User: What is the target, and where does the binder sit on it?

Reply: The target is primosomal replication protein N from Idiomarinaceae. The site is mostly helical, with adjoining loops, and mixes hydrophobic patches with charged side chains.

User: Here is the target sequence: MFTSISDSLAKTEAVFERLRERAEQRPPELRREWFDQALFKTRSNQVSAYLDEAEANARRLAELPPDSPVFSLMNDIVQEQLTALVQALYRG

The starting minibinder is: PPEGLSPEERELYEELMRFHGAALRRIAERPPKPPRDRFDRFVSFVDKNRDDIEIFWNAVQDFIDN

Co-folded model of the target and the binder:
């Protein structure tokens, strides 16, 4: 019984590399909704700090057993954090 | 809290509820919305496939590459 942890981590790393490149090319205005939604623990005026939190959470999620009772909760937060960052960096 | 949590899982659960409880509640209560543009279609697709983490990461990669 093998997991695809190394493949998941490689995809995670590739995604965050691209998000960081995008952030350097076009630094976003941080949106009030990010802070008001209790989505990030970080409070910063730098999008890189939010990328750091999201990446750490994504790596932590990859190490959780998929059948862990907390997996779905952690997965929900990671997916929402990534969605918010993609919105900020690509939509606007 | 769920039963049977290891000490590490309990700490993570408590952290998630302490810092992200409101976000988790909004995620659980979020109504579907009609997709209107490419980003909304991405969000809708991820929501429909939330339980499959490989689909999620592939969808993100596809969106940011195109």

How are mutations judged?

Reply: Each step is compared with the parent sequence, the best design so far, and only improvements are carried forward. All structures and changes in binding are predicted, not measured.

User: Is L24R/F39D an improvement or a regression?

Reply: A large predicted regression. In binder helix 1, L24 lies against target L73 and I77, whereas arginine finds no steady partner. In helix 2, F39 covers target V86, Q87 and R91, while aspartate keeps only R91, forming a salt bridge. Putting charges on hydrophobic surfaces probably hurts, though either mutation could dominate.

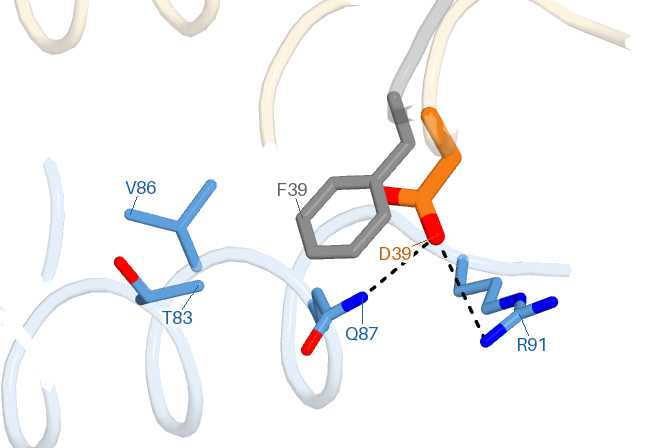
F39D near target T83, V86, Q87 and R91, with the old side chain gray, the new one orange and target residues blue. In every panel, a dashed line is a polar contact in that particular model; the text follows the consensus of the predictions, so the two can differ.

User: Predict the consequence of Y13F for target engagement.

Reply: Probably weaker engagement. Either ring in helix 1 rests on target V70 and L73, so the contacts do not explain why losing the hydroxyl matters.

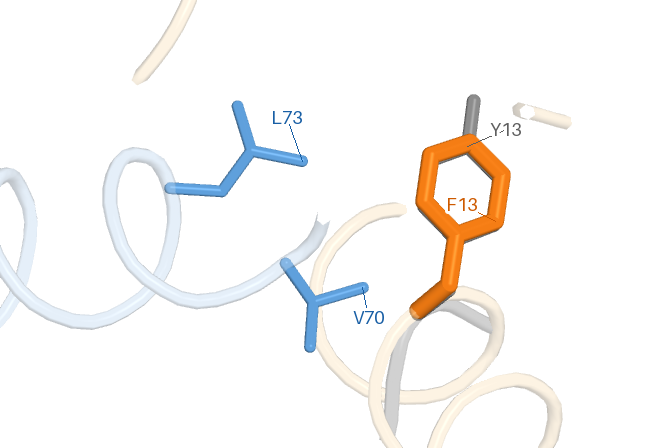
Y13F beside target V70 and L73.

User: Does F19V/I53P leave the target bound more firmly?

Reply: No, less firmly, as modelled. The smaller V19 in helix 1 still touches target K41, while position 53, at the start of helix 3, shifts from target L61 to F71. Binder E15 also loses its salt bridge to target K41. The two mutations' effects cannot be separated.

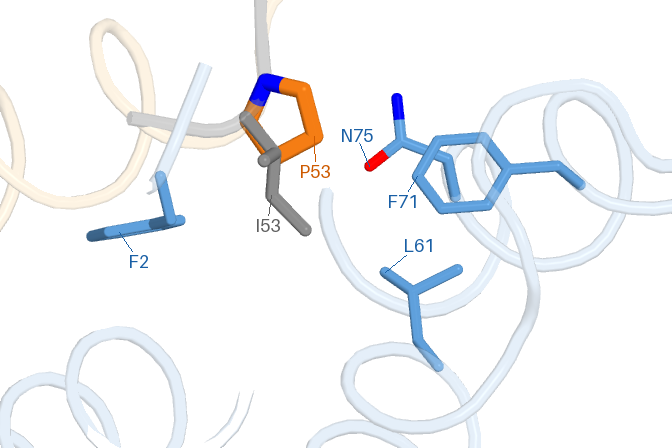
I53P with target L61, F71 and N75.

User: Is E54G better or worse for binding than the parent sequence?

Reply: Neither; it is predicted to perform on par. This helix 3 position has no steady target contact as glutamate or glycine, which may explain the tolerance.

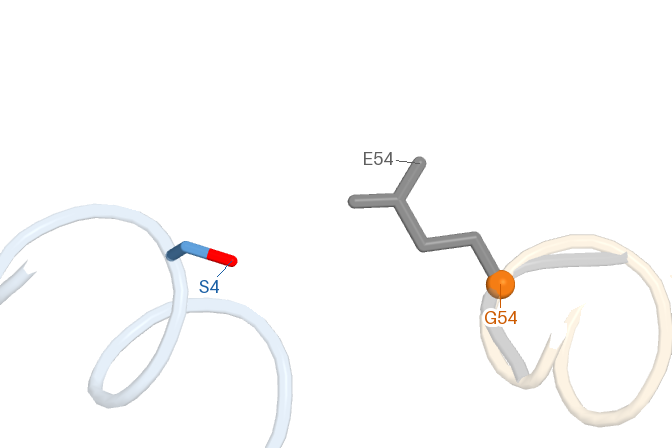
E54G near target S4.

User: What should D37S do to engagement?

Reply: It is expected to weaken it. D37, in a binder loop, forms a salt bridge with target R91. Neutral serine makes no lasting contact, so the lost charge pair is the likely cause.

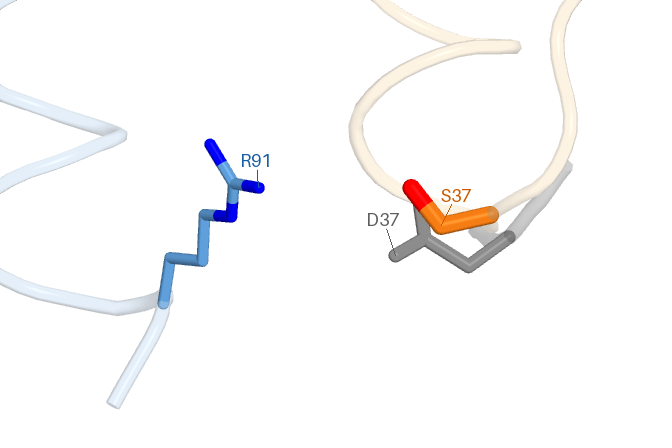
D37S with target R91.

User: Does F39Y/D65Q hold the target more firmly?

Reply: No, far less firmly in the prediction. Y39 keeps target Q87 and R91 but loses V86. In helix 3, D65 pairs with the positive charge of target R18, which neutral glutamine only grazes. Either loss could be responsible.

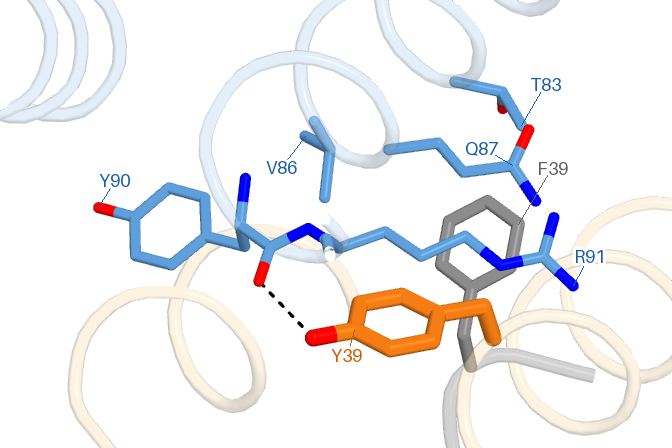
F39Y among target V86, Q87, Y90 and R91.

User: In terms of binding, is F19K/I64L a gain or a loss?

Reply: A predicted loss. K19 stays against target K41 and adds a backbone hydrogen bond, but binder E15 loses its salt bridge there. In helix 3, L64 retains target R18, L19 and Y90 but gives up V15. Neighboring positive charges or leucine's different branching might be to blame.

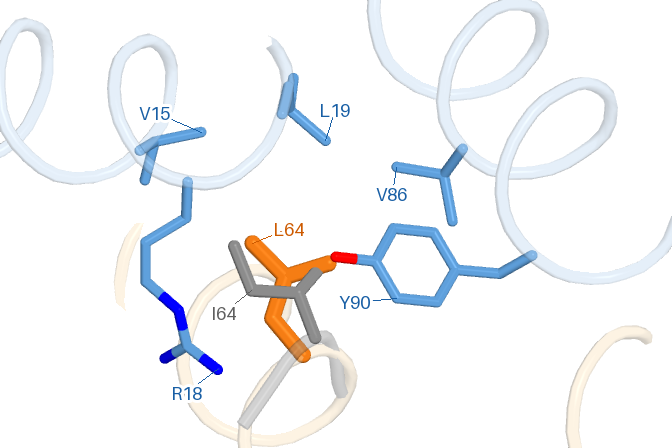
I64L with target V15, R18, L19 and Y90.

User: Predict how F39L/R50P affects engagement.

Reply: Probably much weaker engagement. The variant cannot be placed reliably on the target, so its contacts are unknown. It removes the ring that covers target V86, Q87 and R91, along with the loop arginine that pairs with target D76 and E80 and hydrogen-bonds to N75 and Q79. Proline has neither a charge nor a backbone NH, so it plausibly disrupts that network.

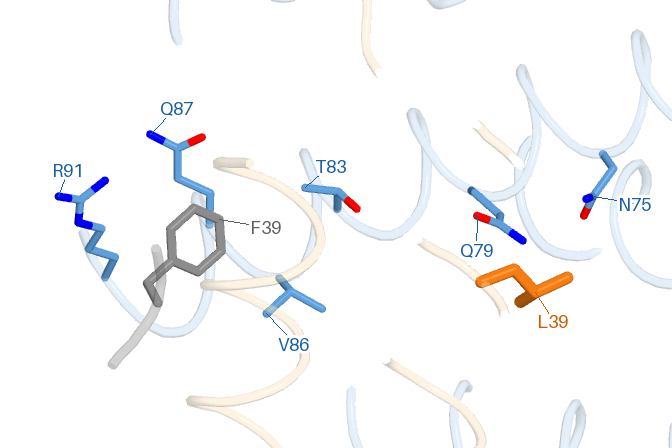
F39L, with the variant laid onto the earlier design's pose, near target V86, Q87 and R91.

User: Is the target bound more firmly with D52N/F63Y?

Reply: Yes, more firmly by prediction, and both mutations enter the parent sequence. Binder loop residue 52 has no steady target contact before or after, and Y63 in helix 3 meets target V86 and Y90 just as phenylalanine does. The contacts neither explain the gain nor show which mutation supplies it.

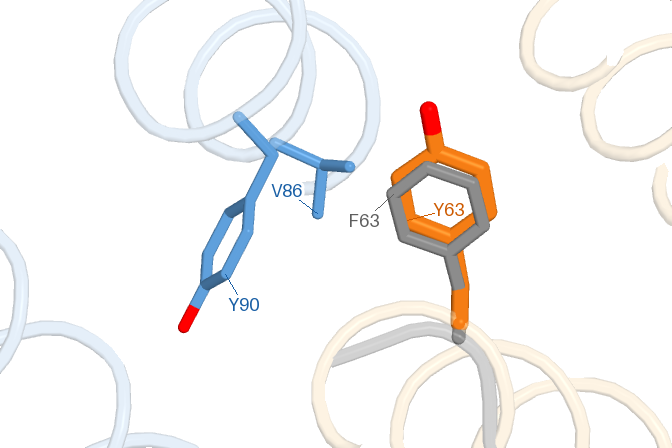
F63Y beside target V86 and Y90.

User: Is L12V/L16H an improvement or a regression over this parent sequence?

Reply: A computed regression. In helix 1, L12 reaches target R60, L64 and V70, whereas the shorter valine touches V70 and M74. H16 keeps target L73 and M74 and adds I77, but its polar ring may suit that oily patch less well than leucine. Both mutations could contribute.

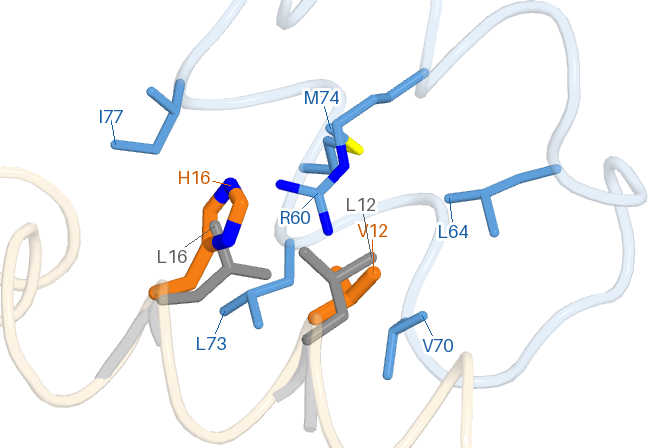
L12V/L16H with target R60, L64, V70, L73, M74 and I77.

User: What does F39Y alone mean for engagement?

Reply: Probably no change in the modelled engagement, so F39 stays. Tyrosine preserves the contacts with target V86, Q87 and R91 and adds a hydrogen bond to the backbone of T83. This points toward D65Q as the trouble in F39Y/D65Q, although the parent sequence differs between the steps.

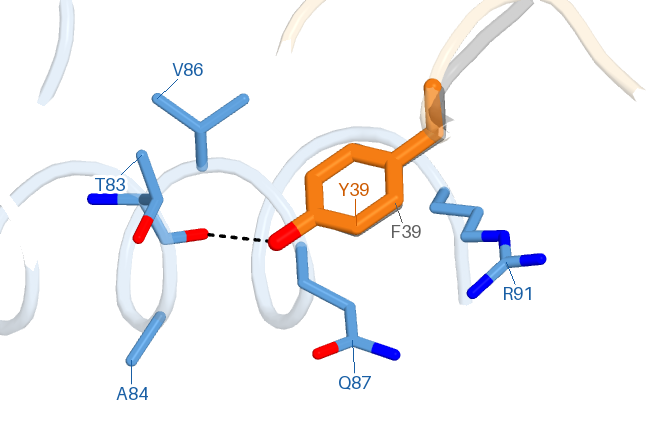
F39Y with target T83, V86, Q87 and R91.

User: Does E3K/R50K give a firmer hold?

Reply: No, the predicted hold is about as firm, and neither mutation is kept. Binder loop residue 3 loses only a glancing contact with target P69. K50 keeps the backbone hydrogen bonds to target N75 and Q79 and the salt bridge to D76, but not the one to E80, which therefore seems dispensable.

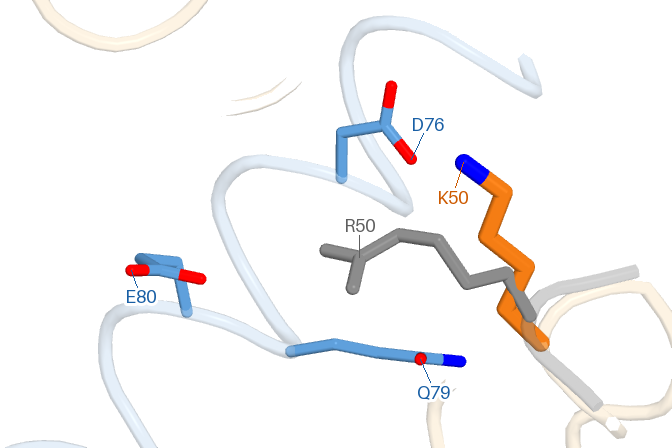
R50K near target D76, Q79 and E80.

User: Is I53T/Y63F an advance or a setback for binding?

Reply: A predicted setback. T53 trades target L61 for F71, while F63 keeps target V86 and Y90. The cost could come from that trade or from undoing the earlier tyrosine substitution.

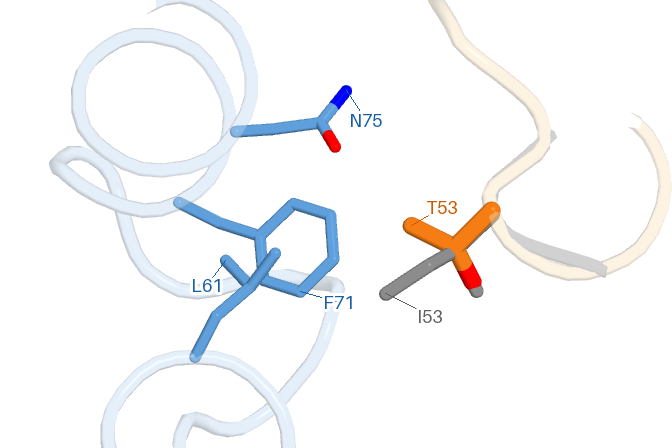
I53T with target L61, F71 and N75.

User: Predict the effect of D40E on engagement.

Reply: Probably stronger engagement, and E40 joins the parent sequence. In helix 2, D40 forms a salt bridge with target R91, whereas the longer glutamate only brushes it in this model. Binder Y63 also loses contact with target Y90, so the contacts leave the gain unexplained.

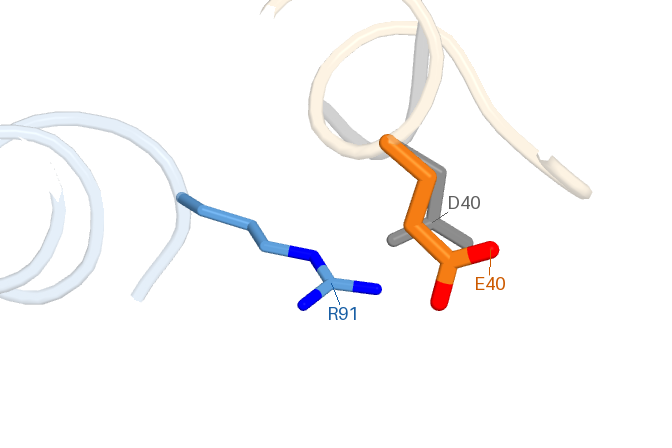
D40E beside target R91.

User: Does R30K/V46M bind the target more firmly?

Reply: No, less firmly, as computed. K30 preserves the binder loop's salt bridge with target E80. In helix 2, V46 skims target Q79, and methionine skims both Q79 and T83. Binder D47 now lies near target E80, and repulsion between these acids might contribute, but the cause is unclear.

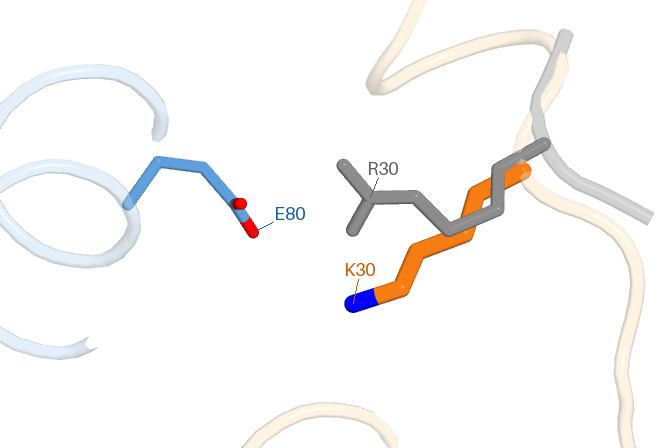
R30K with target E80.

User: Is D51P/I53T an improvement or a regression?

Reply: A predicted improvement, and both mutations are carried forward. Binder loop residue D51 has no steady partner, but proline rests against target F71 and makes a backbone hydrogen bond to N75. T53 keeps target F71, which isoleucine also touches in this parent sequence, and loses L61. Binder E54 gains contact with target M1. Proline may stiffen the loop while adding nonpolar surface. Since I53T also appears in a losing pair, D51P is a plausible contributor, but no step isolates it.

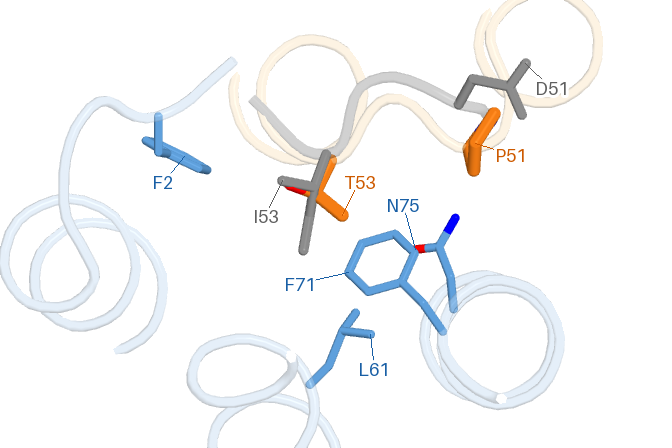
D51P/I53T with target F2, L61, F71 and N75.

User: What is the likely consequence of S44A?

Reply: No change in engagement is expected, so S44 stays. Neither serine nor alanine at this helix 2 position makes a lasting contact with the target.

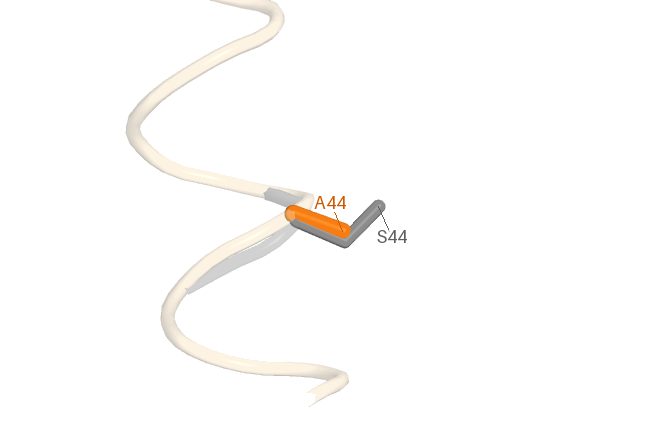
S44A, with no target residue close enough to be drawn.

User: Does A23M/F56Y leave the target more firmly bound?

Reply: No, less firmly in the model. In helix 1, A23 touches target A38, and methionine extends to L39, I77 and E80 too. In helix 3, Y56 keeps target Q79 and L82 and adds hydrogen bonds to Q79 and T83. These added contacts do not explain the decline, though crowding or the cost of burying a hydroxyl might.

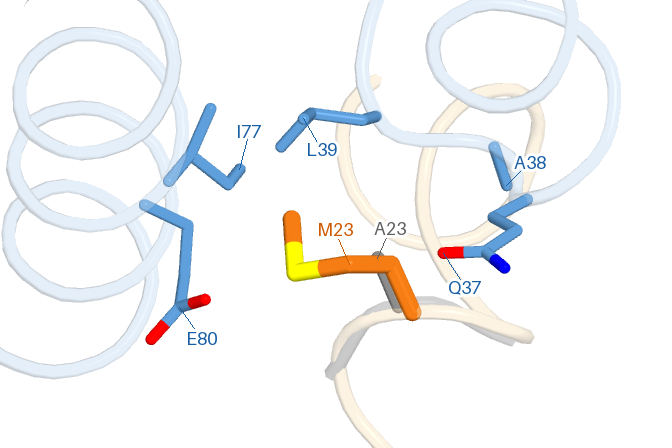
A23M among target A38, L39, I77 and E80.

User: Which design is best overall?

Reply: The one carrying D40E/D51P/D52N/I53T/F63Y: PPEGLSPEERELYEELMRFHGAALRRIAERPPKPPRDRFERFVSFVDKNRPNTEIFWNAVQDYIDN

It is predicted to bind far better than the start, and its interface is modelled with confidence. In this complex, binder E40 does form a salt bridge with target R91.

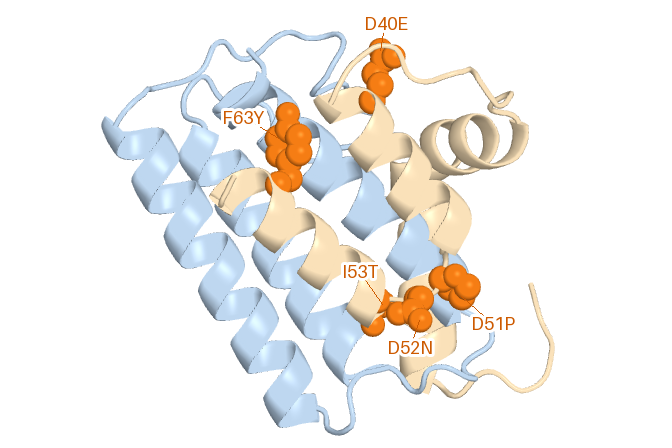
The whole final complex, with the target pale blue, the binder pale orange and the side chains that differ from the start as orange spheres.

User: What does this target want from a binder?

Reply: The predictions favor hydrophobic packing bordered by complementary charges. In binder helix 1, they favor L12, Y13, L16 and L24 against the target patch of L64, V70, L73, M74 and I77. Binder position 39 suits phenylalanine or tyrosine over target V86, Q87 and R91. In helix 3, F56, Y63 and I64 cover target L82, V86 and L19 respectively. Binder W57 nestles among target V15, F16 and L82, though no step tests it.

Around these, the predictions favor acidic binder residues at 37 and 40 for target R91 and at 65 for target R18, with basic ones at 30 and 50 for target E80 and D76. They also favor binder P51 with T53 beside target F71, and N52 with Y63, each supported only as a pair.

They argue against removing the binder's Y13 hydroxyl or D37 charge. Less certainly, because the mutations come in pairs, they disfavor charges at binder positions 24 and 39, histidine at 16, proline at 50, a neutral residue at 65 and extra bulk at 23 and 56.